A tyrosine on a strand near the end of the chain marks this binding site, which it shares with neighbouring strand residues, a loop and a helical stretch rich in lysine and histidine. The target is the antibiotic biosynthesis monooxygenase from Erysipelothrix, and the binder is an 87-residue minibinder.

Target sequence: MLHKYKEIKRFEVTKDYSQIHMTNFMENSIVKGLPGFESIEMGLNSSNPDYDLVVISFTWESKEAFMNFKKSDAHLQSHKKRTPNPKILKYSATHFEVTDEWSQ

Starting binder: MKLSADFLKELFKNFGLKEKDAEEFYNFLKKKGITTYDDALKEFKKLISTFKLSDDDRELAIDDFQSLLSIYVIGGKDAKDSDAIVD

Structure prediction before any mutation:
Amino acid sequence: MLHKYKEIKRFEVTKDYSQIHMTNFMENSIVKGLPGFESIEMGLNSSNPDYDLVVISFTWESKEAFMNFKKSDAHLQSHKKRTPNPKILKYSATHFEVTDEWSQ
Amino acid sequence: MKLSADFLKELFKNFGLKEKDAEEFYNFLKKKGITTYDDALKEFKKLISTFKLSDDDRELAIDDFQSLLSIYVIGGKDAKDSDAIVD
């Protein structure tokens, strides 16, 4: 039985950058339409006075689909195209297997 | 924003690796004067191969480190760091 697999990226960005970051990320994302890609969601929290928190959540049909994307030439090339951005203050990522879910 | 030991500690923790090992790797990069994406990645691949990880976890750790390298400056890459500010 295949479990869904998720990756969550957290960006702390300068106060004037969150909308730009979210727009650019969504426009430049290469996951849409890939085999086994299910969804991408973005969230914003502006409560901290020193930064905005942008959270980006990806859902894949399986770990295999996720790993195939991570190994793909397109993804590997995306690392090489990135330029350091001083507006991004902190970055982290977490990835995990979905072991249970409920929805209405 | 400069790559720091704290960012490496977070990465190592996510894979069940010791934060002490992340700090040692960060200090190794500083001591050897490694300032390029390719050199840092090469050394990380050598290090990660020494840990007991599944092939998938090793690949994901390498990918996460590449993300850090794409976001953060290694050594004195920006104008302020080019003035030889040494930590």

That tyrosine is the target's Y91, and the binder meets the site mainly through its fourth helix and the loop that follows. Every structure and effect on binding here is computed, not measured. Each mutant is made from the reference, the best design so far, and compared with it.

## Position 1

Problem: The binder's first residue, M1, rests against target L89. What does M1G do?

Solution: It is predicted to be tolerated, and the reference stays. Glycine only grazes target N85, P86 and I88, so the methionine's contact seems to count for little.

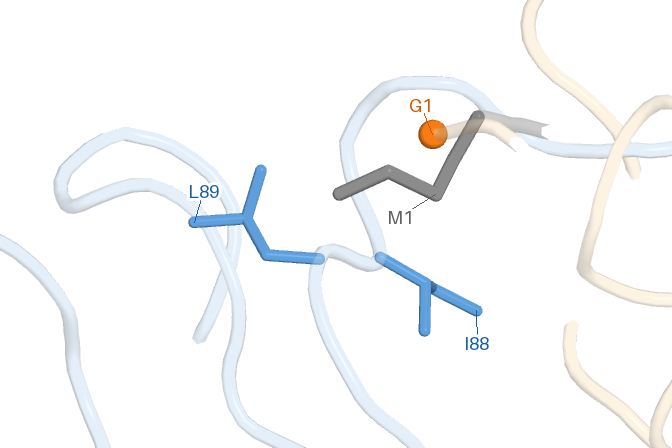
M1G beside target I88 and L89, with the old side chain gray, the new one orange and target residues blue. In every panel, a dashed line is a polar contact in that particular model; the text counts only contacts that most of the models share.

## Position 59

Problem: E59, on the binder's fourth helix, hardly reaches target M67. How does E59F fare?

Solution: The modelled interaction gets far stronger, making this the reference. F59 lies against target M67, K70 and K71. Lysines are charged only at their tips, and their hydrocarbon stems probably join the methionine in a nonpolar bed for the ring.

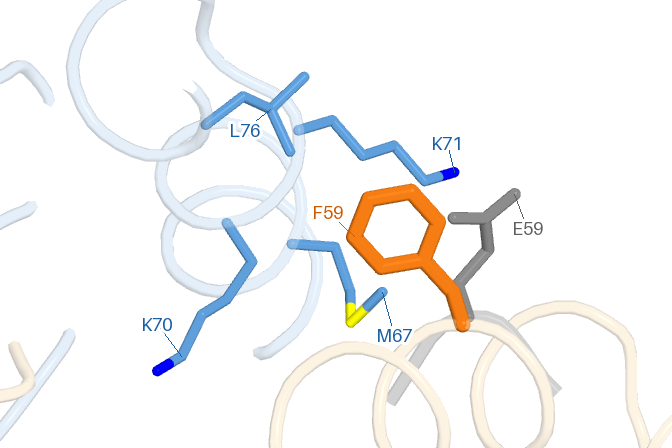
E59F with target M67, K70, K71 and L76.

## Position 84

Problem: The binder's loop residue A84 brushes target R82, T83, N85 and I88. What follows from A84S?

Solution: It scores level with the reference and is not kept. Serine finds no lasting partner on the target, suggesting that those light contacts are dispensable.

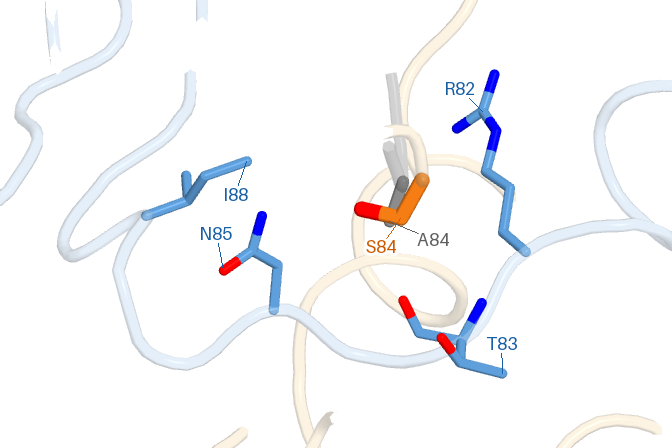
A84S with target R82, T83, N85 and I88.

## Position 77

Problem: K77, in a binder loop, has no persistent contact with the target. Does K77S matter?

Solution: The modelled interaction is about the same, so the reference holds. Serine is no more engaged. A backbone hydrogen bond between binder I71 and target N85 disappears at no apparent cost.

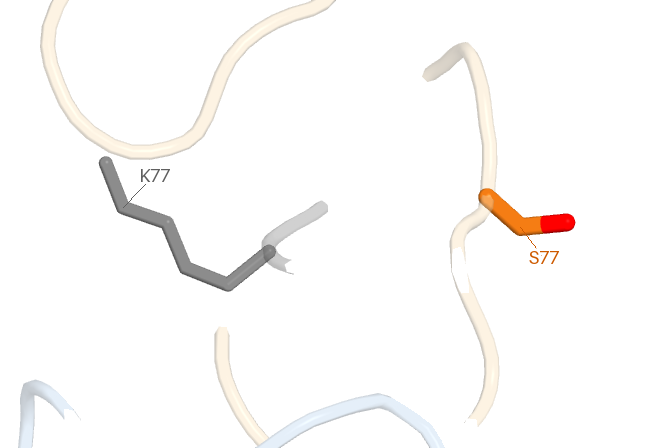
K77S, with the old binder laid onto the new pose and no target residue near enough to draw.

## Position 72

Problem: Just past the fourth helix, binder Y72 touches target K90 and hydrogen-bonds to the backbone of Y91. What happens when Y72F removes its hydroxyl?

Solution: The swap is predicted to be advantageous and joins the reference. The binder shifts, and F72 settles against target I88, L89, K90 and Y91. With no hydroxyl to satisfy, the ring may be free to cover more nonpolar surface.

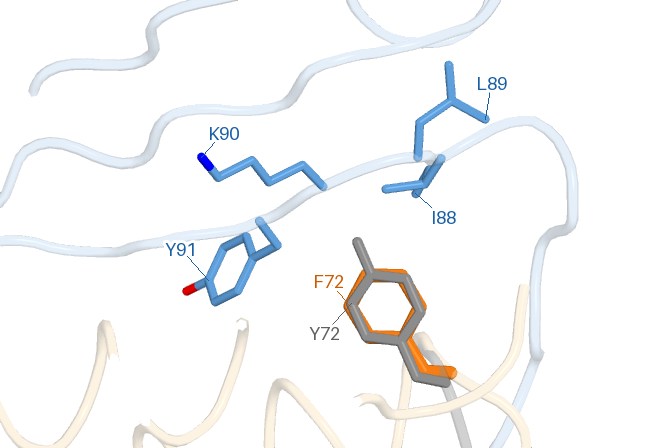
Y72F with target I88, L89, K90 and Y91.

## Positions 59 and 72

Problem: Binder F59 sits on target M67, K70 and K71, while F72 covers target I88 through Y91. What does F59W+F72Y do?

Solution: It scores below the reference and is dropped. In a shifted pose, W59 meets target M67, K71 and L76 and hydrogen-bonds to the K70 backbone. Y72 trades the strand packing for its former bond to the target's Y91 backbone. That reversal plausibly contributes, leaving the tryptophan's own effect unknown.

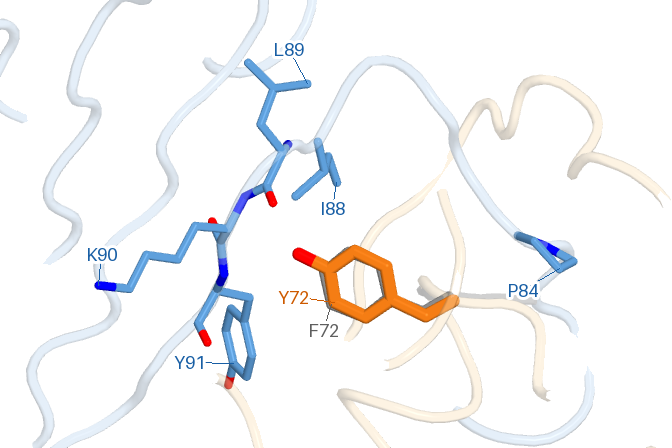
F72Y with target P84, I88, L89, K90 and Y91.

## Position 72 again

Problem: The binder's F72 ring spans target I88 through Y91. How does F72V, nonpolar but smaller, compare?

Solution: The modelled interaction gets weaker, and phenylalanine stays. The pose changes, V72 merely skims target P84, and binder V73 loses its contact there. Valine is probably too short to reach across the strand.

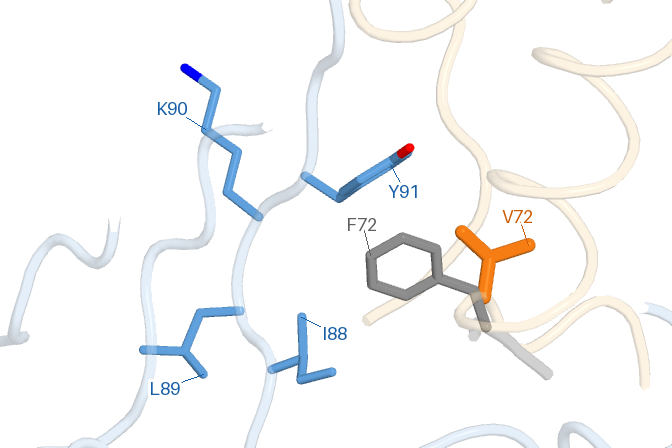
F72V with target I88, L89, K90 and Y91.

## Positions 15 and 37

Problem: F15, on the binder's first helix, leans on target H95, and Y37, on its third, grazes target H79. What comes of F15S+Y37L?

Solution: The pair is predicted to be damaging and is set aside. Neither new residue keeps hold of the target, and as the binder moves, its D56 loses a salt bridge to target K63. Removing the ring beside H95 is a plausible cause, though neither swap is tested alone.

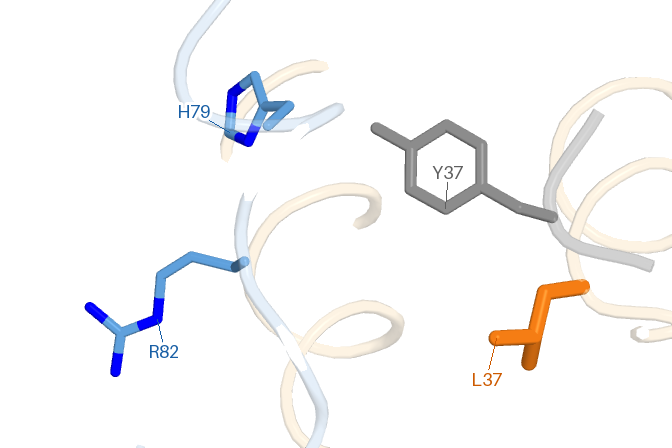
Y37L with target H79 and R82.

## Positions 60 and 67

Problem: On the binder's fourth helix, L60 nestles among target F66, M67 and H95, and S67 touches target Y91. What is the effect of L60W+S67T?

Solution: The mutant scores far below the reference, which stands. W60 keeps those partners and adds target K70, and T67 still meets Y91. However, the binder shifts, parting its F15 from target H95, its N14 from A93 and its D56 from K63. Tryptophan may wedge the surfaces apart, although threonine, a poor helix former, could share the blame.

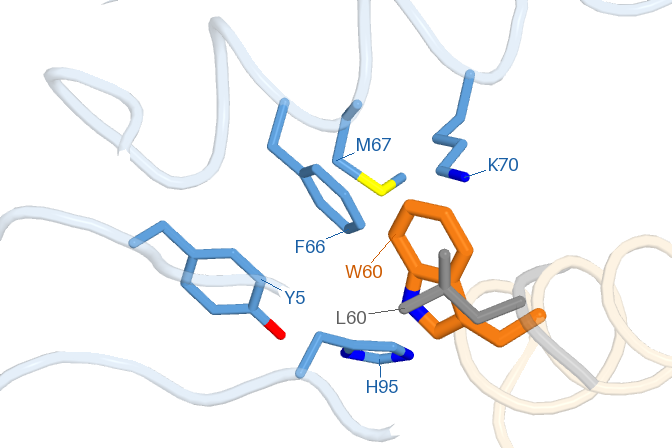
L60W with target Y5, F66, M67, K70 and H95.

## Position 64

Problem: D64, on the binder's fourth helix, lies near another negative charge, target E7. What does D64E change?

Solution: It is predicted to be tolerated, leaving the reference as it is. E64 contacts target Y91 and hydrogen-bonds to it and to the A93 backbone. These added contacts bring no clear gain, and the structure does not show why.

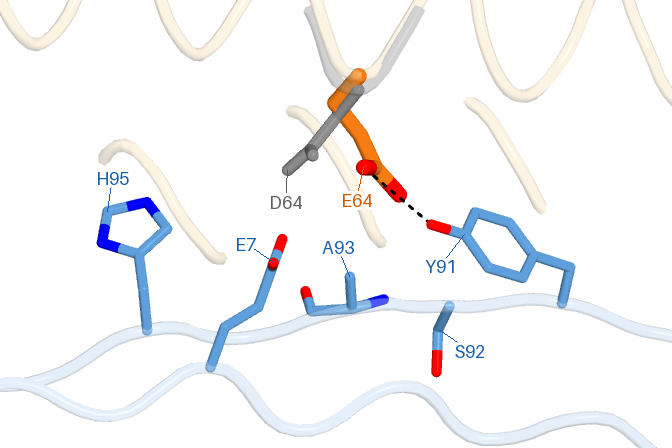
D64E with target E7, Y91, S92, A93 and H95.

## Position 67

Problem: The binder's small S67 sits against target Y91. How does S67E fare?

Solution: It scores about even with the reference and is not carried forward. In an adjusted pose, E67 keeps the Y91 contact and forms a salt bridge with target K9. The cost of drawing the charges out of water may cancel that benefit.

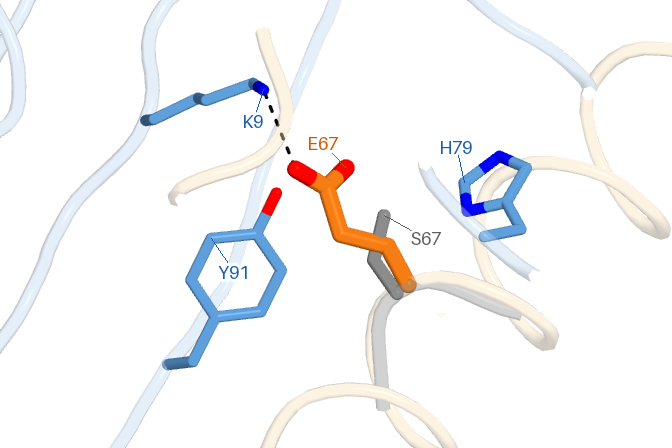
S67E with target K9, H79 and Y91.

## Positions 70 and 74

Problem: On the binder's fourth helix, S70 hydrogen-bonds to the backbone of target H79, while I74, in the following loop, has no regular target partner. What does S70I+I74P do?

Solution: The modelled interaction hardly changes, and the reference remains. The binder shifts, with I70 against target H79 and R82 and P74 just reaching target P84. Other contacts come and go, perhaps balancing out.

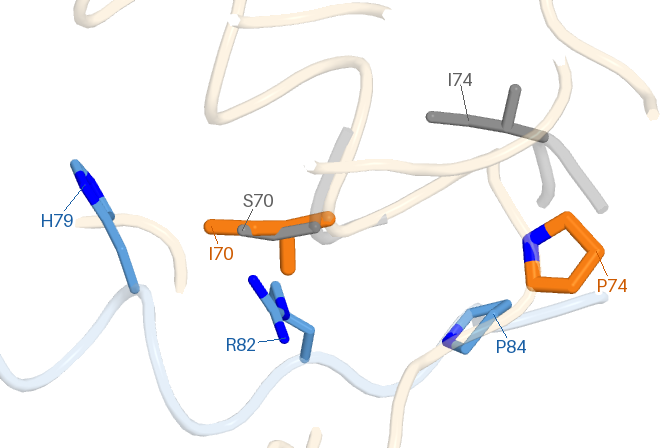
S70I+I74P with target H79, R82 and P84.

## Positions 63 and 67

Problem: D63, on the binder's fourth helix, forms a salt bridge with target K70 and hydrogen bonds with H75 and H79. Binder S67 touches target Y91. What follows from D63H+S67L?

Solution: The modelled interaction gets far weaker, and the pair is discarded. H63 still bonds to both histidines and touches K70, but the salt bridge is gone. L67 meets target H79 and Y91, and the shifted binder also loses its D56 bridge to target K63. The missing charge, the added bulk or both may be responsible.

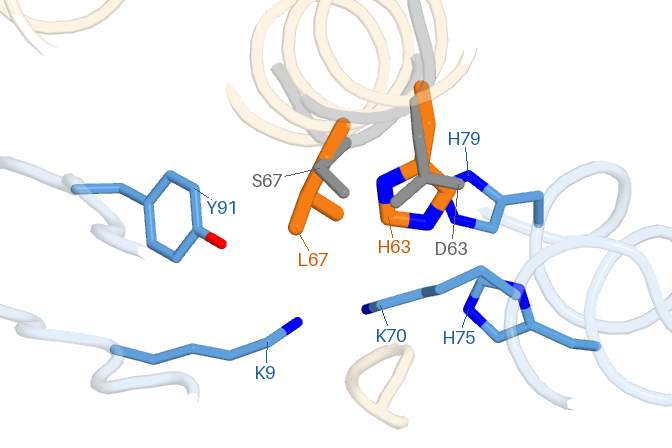
D63H+S67L with target K9, K70, H75, H79 and Y91.

## Positions 56 and 63

Problem: On the same binder helix, D56 pairs with target K63 and touches M67, while D63 engages target K70, H75 and H79. How does D56H+D63A compare?

Solution: It is predicted to be severely damaging, so both aspartates stay. In the altered pose, H56 still touches K63 and M67, but A63 only brushes H75. Losing both salt bridges and the histidine hydrogen bonds is the likely reason, with each swap's share unresolved.

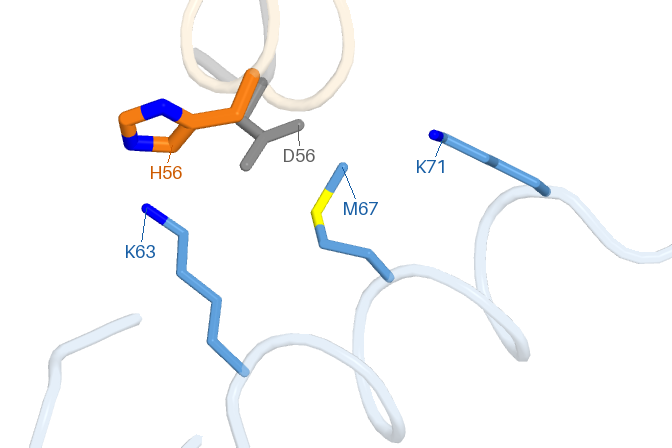
D56H with target K63, M67 and K71.

## Positions 60 and 71

Problem: Binder L60 contacts target F66, M67 and H95. At the end of that helix, I71 rests on target I88 and Y91 and shares a backbone hydrogen bond with N85. What does L60F+I71L do?

Solution: It scores far below the reference and is not kept. F60 retains its neighbours, but L71 holds only Y91. The binder moves, and its N14 and F15 let go of target A93 and H95. Both swaps stay nonpolar, so shape probably matters at one or both positions.

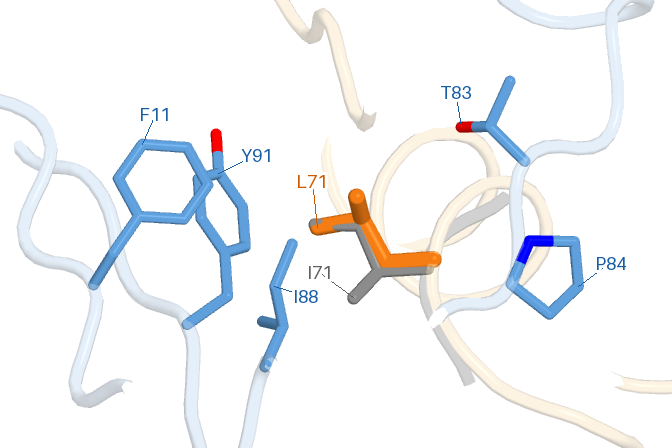
I71L with target F11, T83, P84, I88 and Y91.

## Positions 10 and 69

Problem: E10, on the binder's first helix, lightly touches target S92, and the backbone of L69, on its fourth, hydrogen-bonds to target R82. What comes of E10L+L69D?

Solution: The modelled interaction gets weaker, so the reference holds. L10 has no stable target contact, and D69 lies against R82. In the shifted pose, binder I71 loses target N85 and Y91. Aspartate may unsettle the end of the helix, but its effect is not isolated.

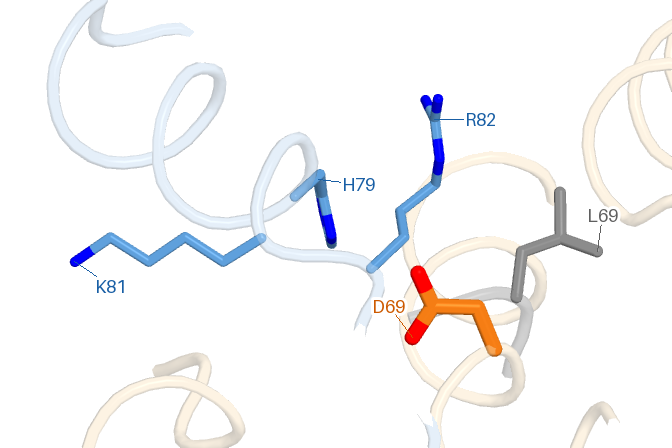
L69D with target H79, K81 and R82.

## Positions 7 and 37

Problem: F7, on the binder's first helix, lies against target K90, and binder Y37 skims target H79. How does F7M+Y37S fare?

Solution: It scores above the reference and replaces it. M7 keeps the K90 contact, while S37 has no steady partner on the target. Binder M1 now meets target P86 and binder L68 meets target Y91, though S70 loses its bond to target H79. Slimmer side chains may let the binder settle better, but neither swap can be credited alone.

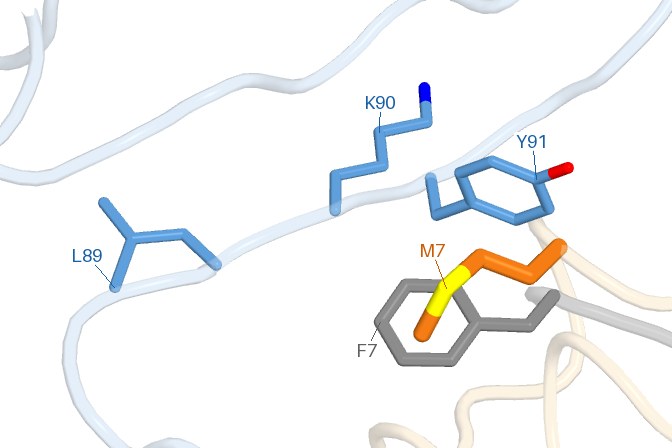
F7M with target L89, K90 and Y91.

## What the target wants

The best design overall carries F7M+Y37S+E59F+Y72F. It scores far above the starting binder, and its interface is predicted with confidence.

Final binder: MKLSADMLKELFKNFGLKEKDAEEFYNFLKKKGITTSDDALKEFKKLISTFKLSDDDRFLAIDDFQSLLSIFVIGGKDAKDSDAIVD

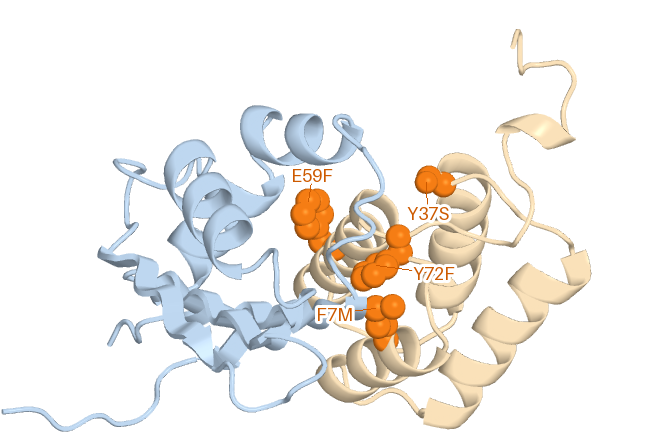
The whole final complex, with the target pale blue, the binder pale orange and side chains that differ from the start as orange spheres.

The predictions most clearly favor phenylalanine at two binder positions: 59, against target M67, K70 and K71, and 72, across target I88 through Y91. Each is supported by a single swap, and at 72 both tyrosine and valine score lower.

Paired swaps give less certain guidance on the rest. They favor keeping binder D56 opposite target K63, and binder D63 among target K70, H75 and H79. They also favor the binder's existing nonpolar shapes: F15 on target H95, L60 among target F66, M67 and H95, and I71 on target I88 and Y91. Binder M7 and S37 are favored together.

Binder positions 1, 64, 70, 74, 77 and 84 tolerate the swaps tried, as 67 does glutamate, so a new hydrogen bond or salt bridge is no guarantee of a predicted gain. The predictions argue against combinations that remove the acids at 56 and 63 or the ring at 15, put an aromatic ring at 60 or leucine at 71, or place aspartate at 69.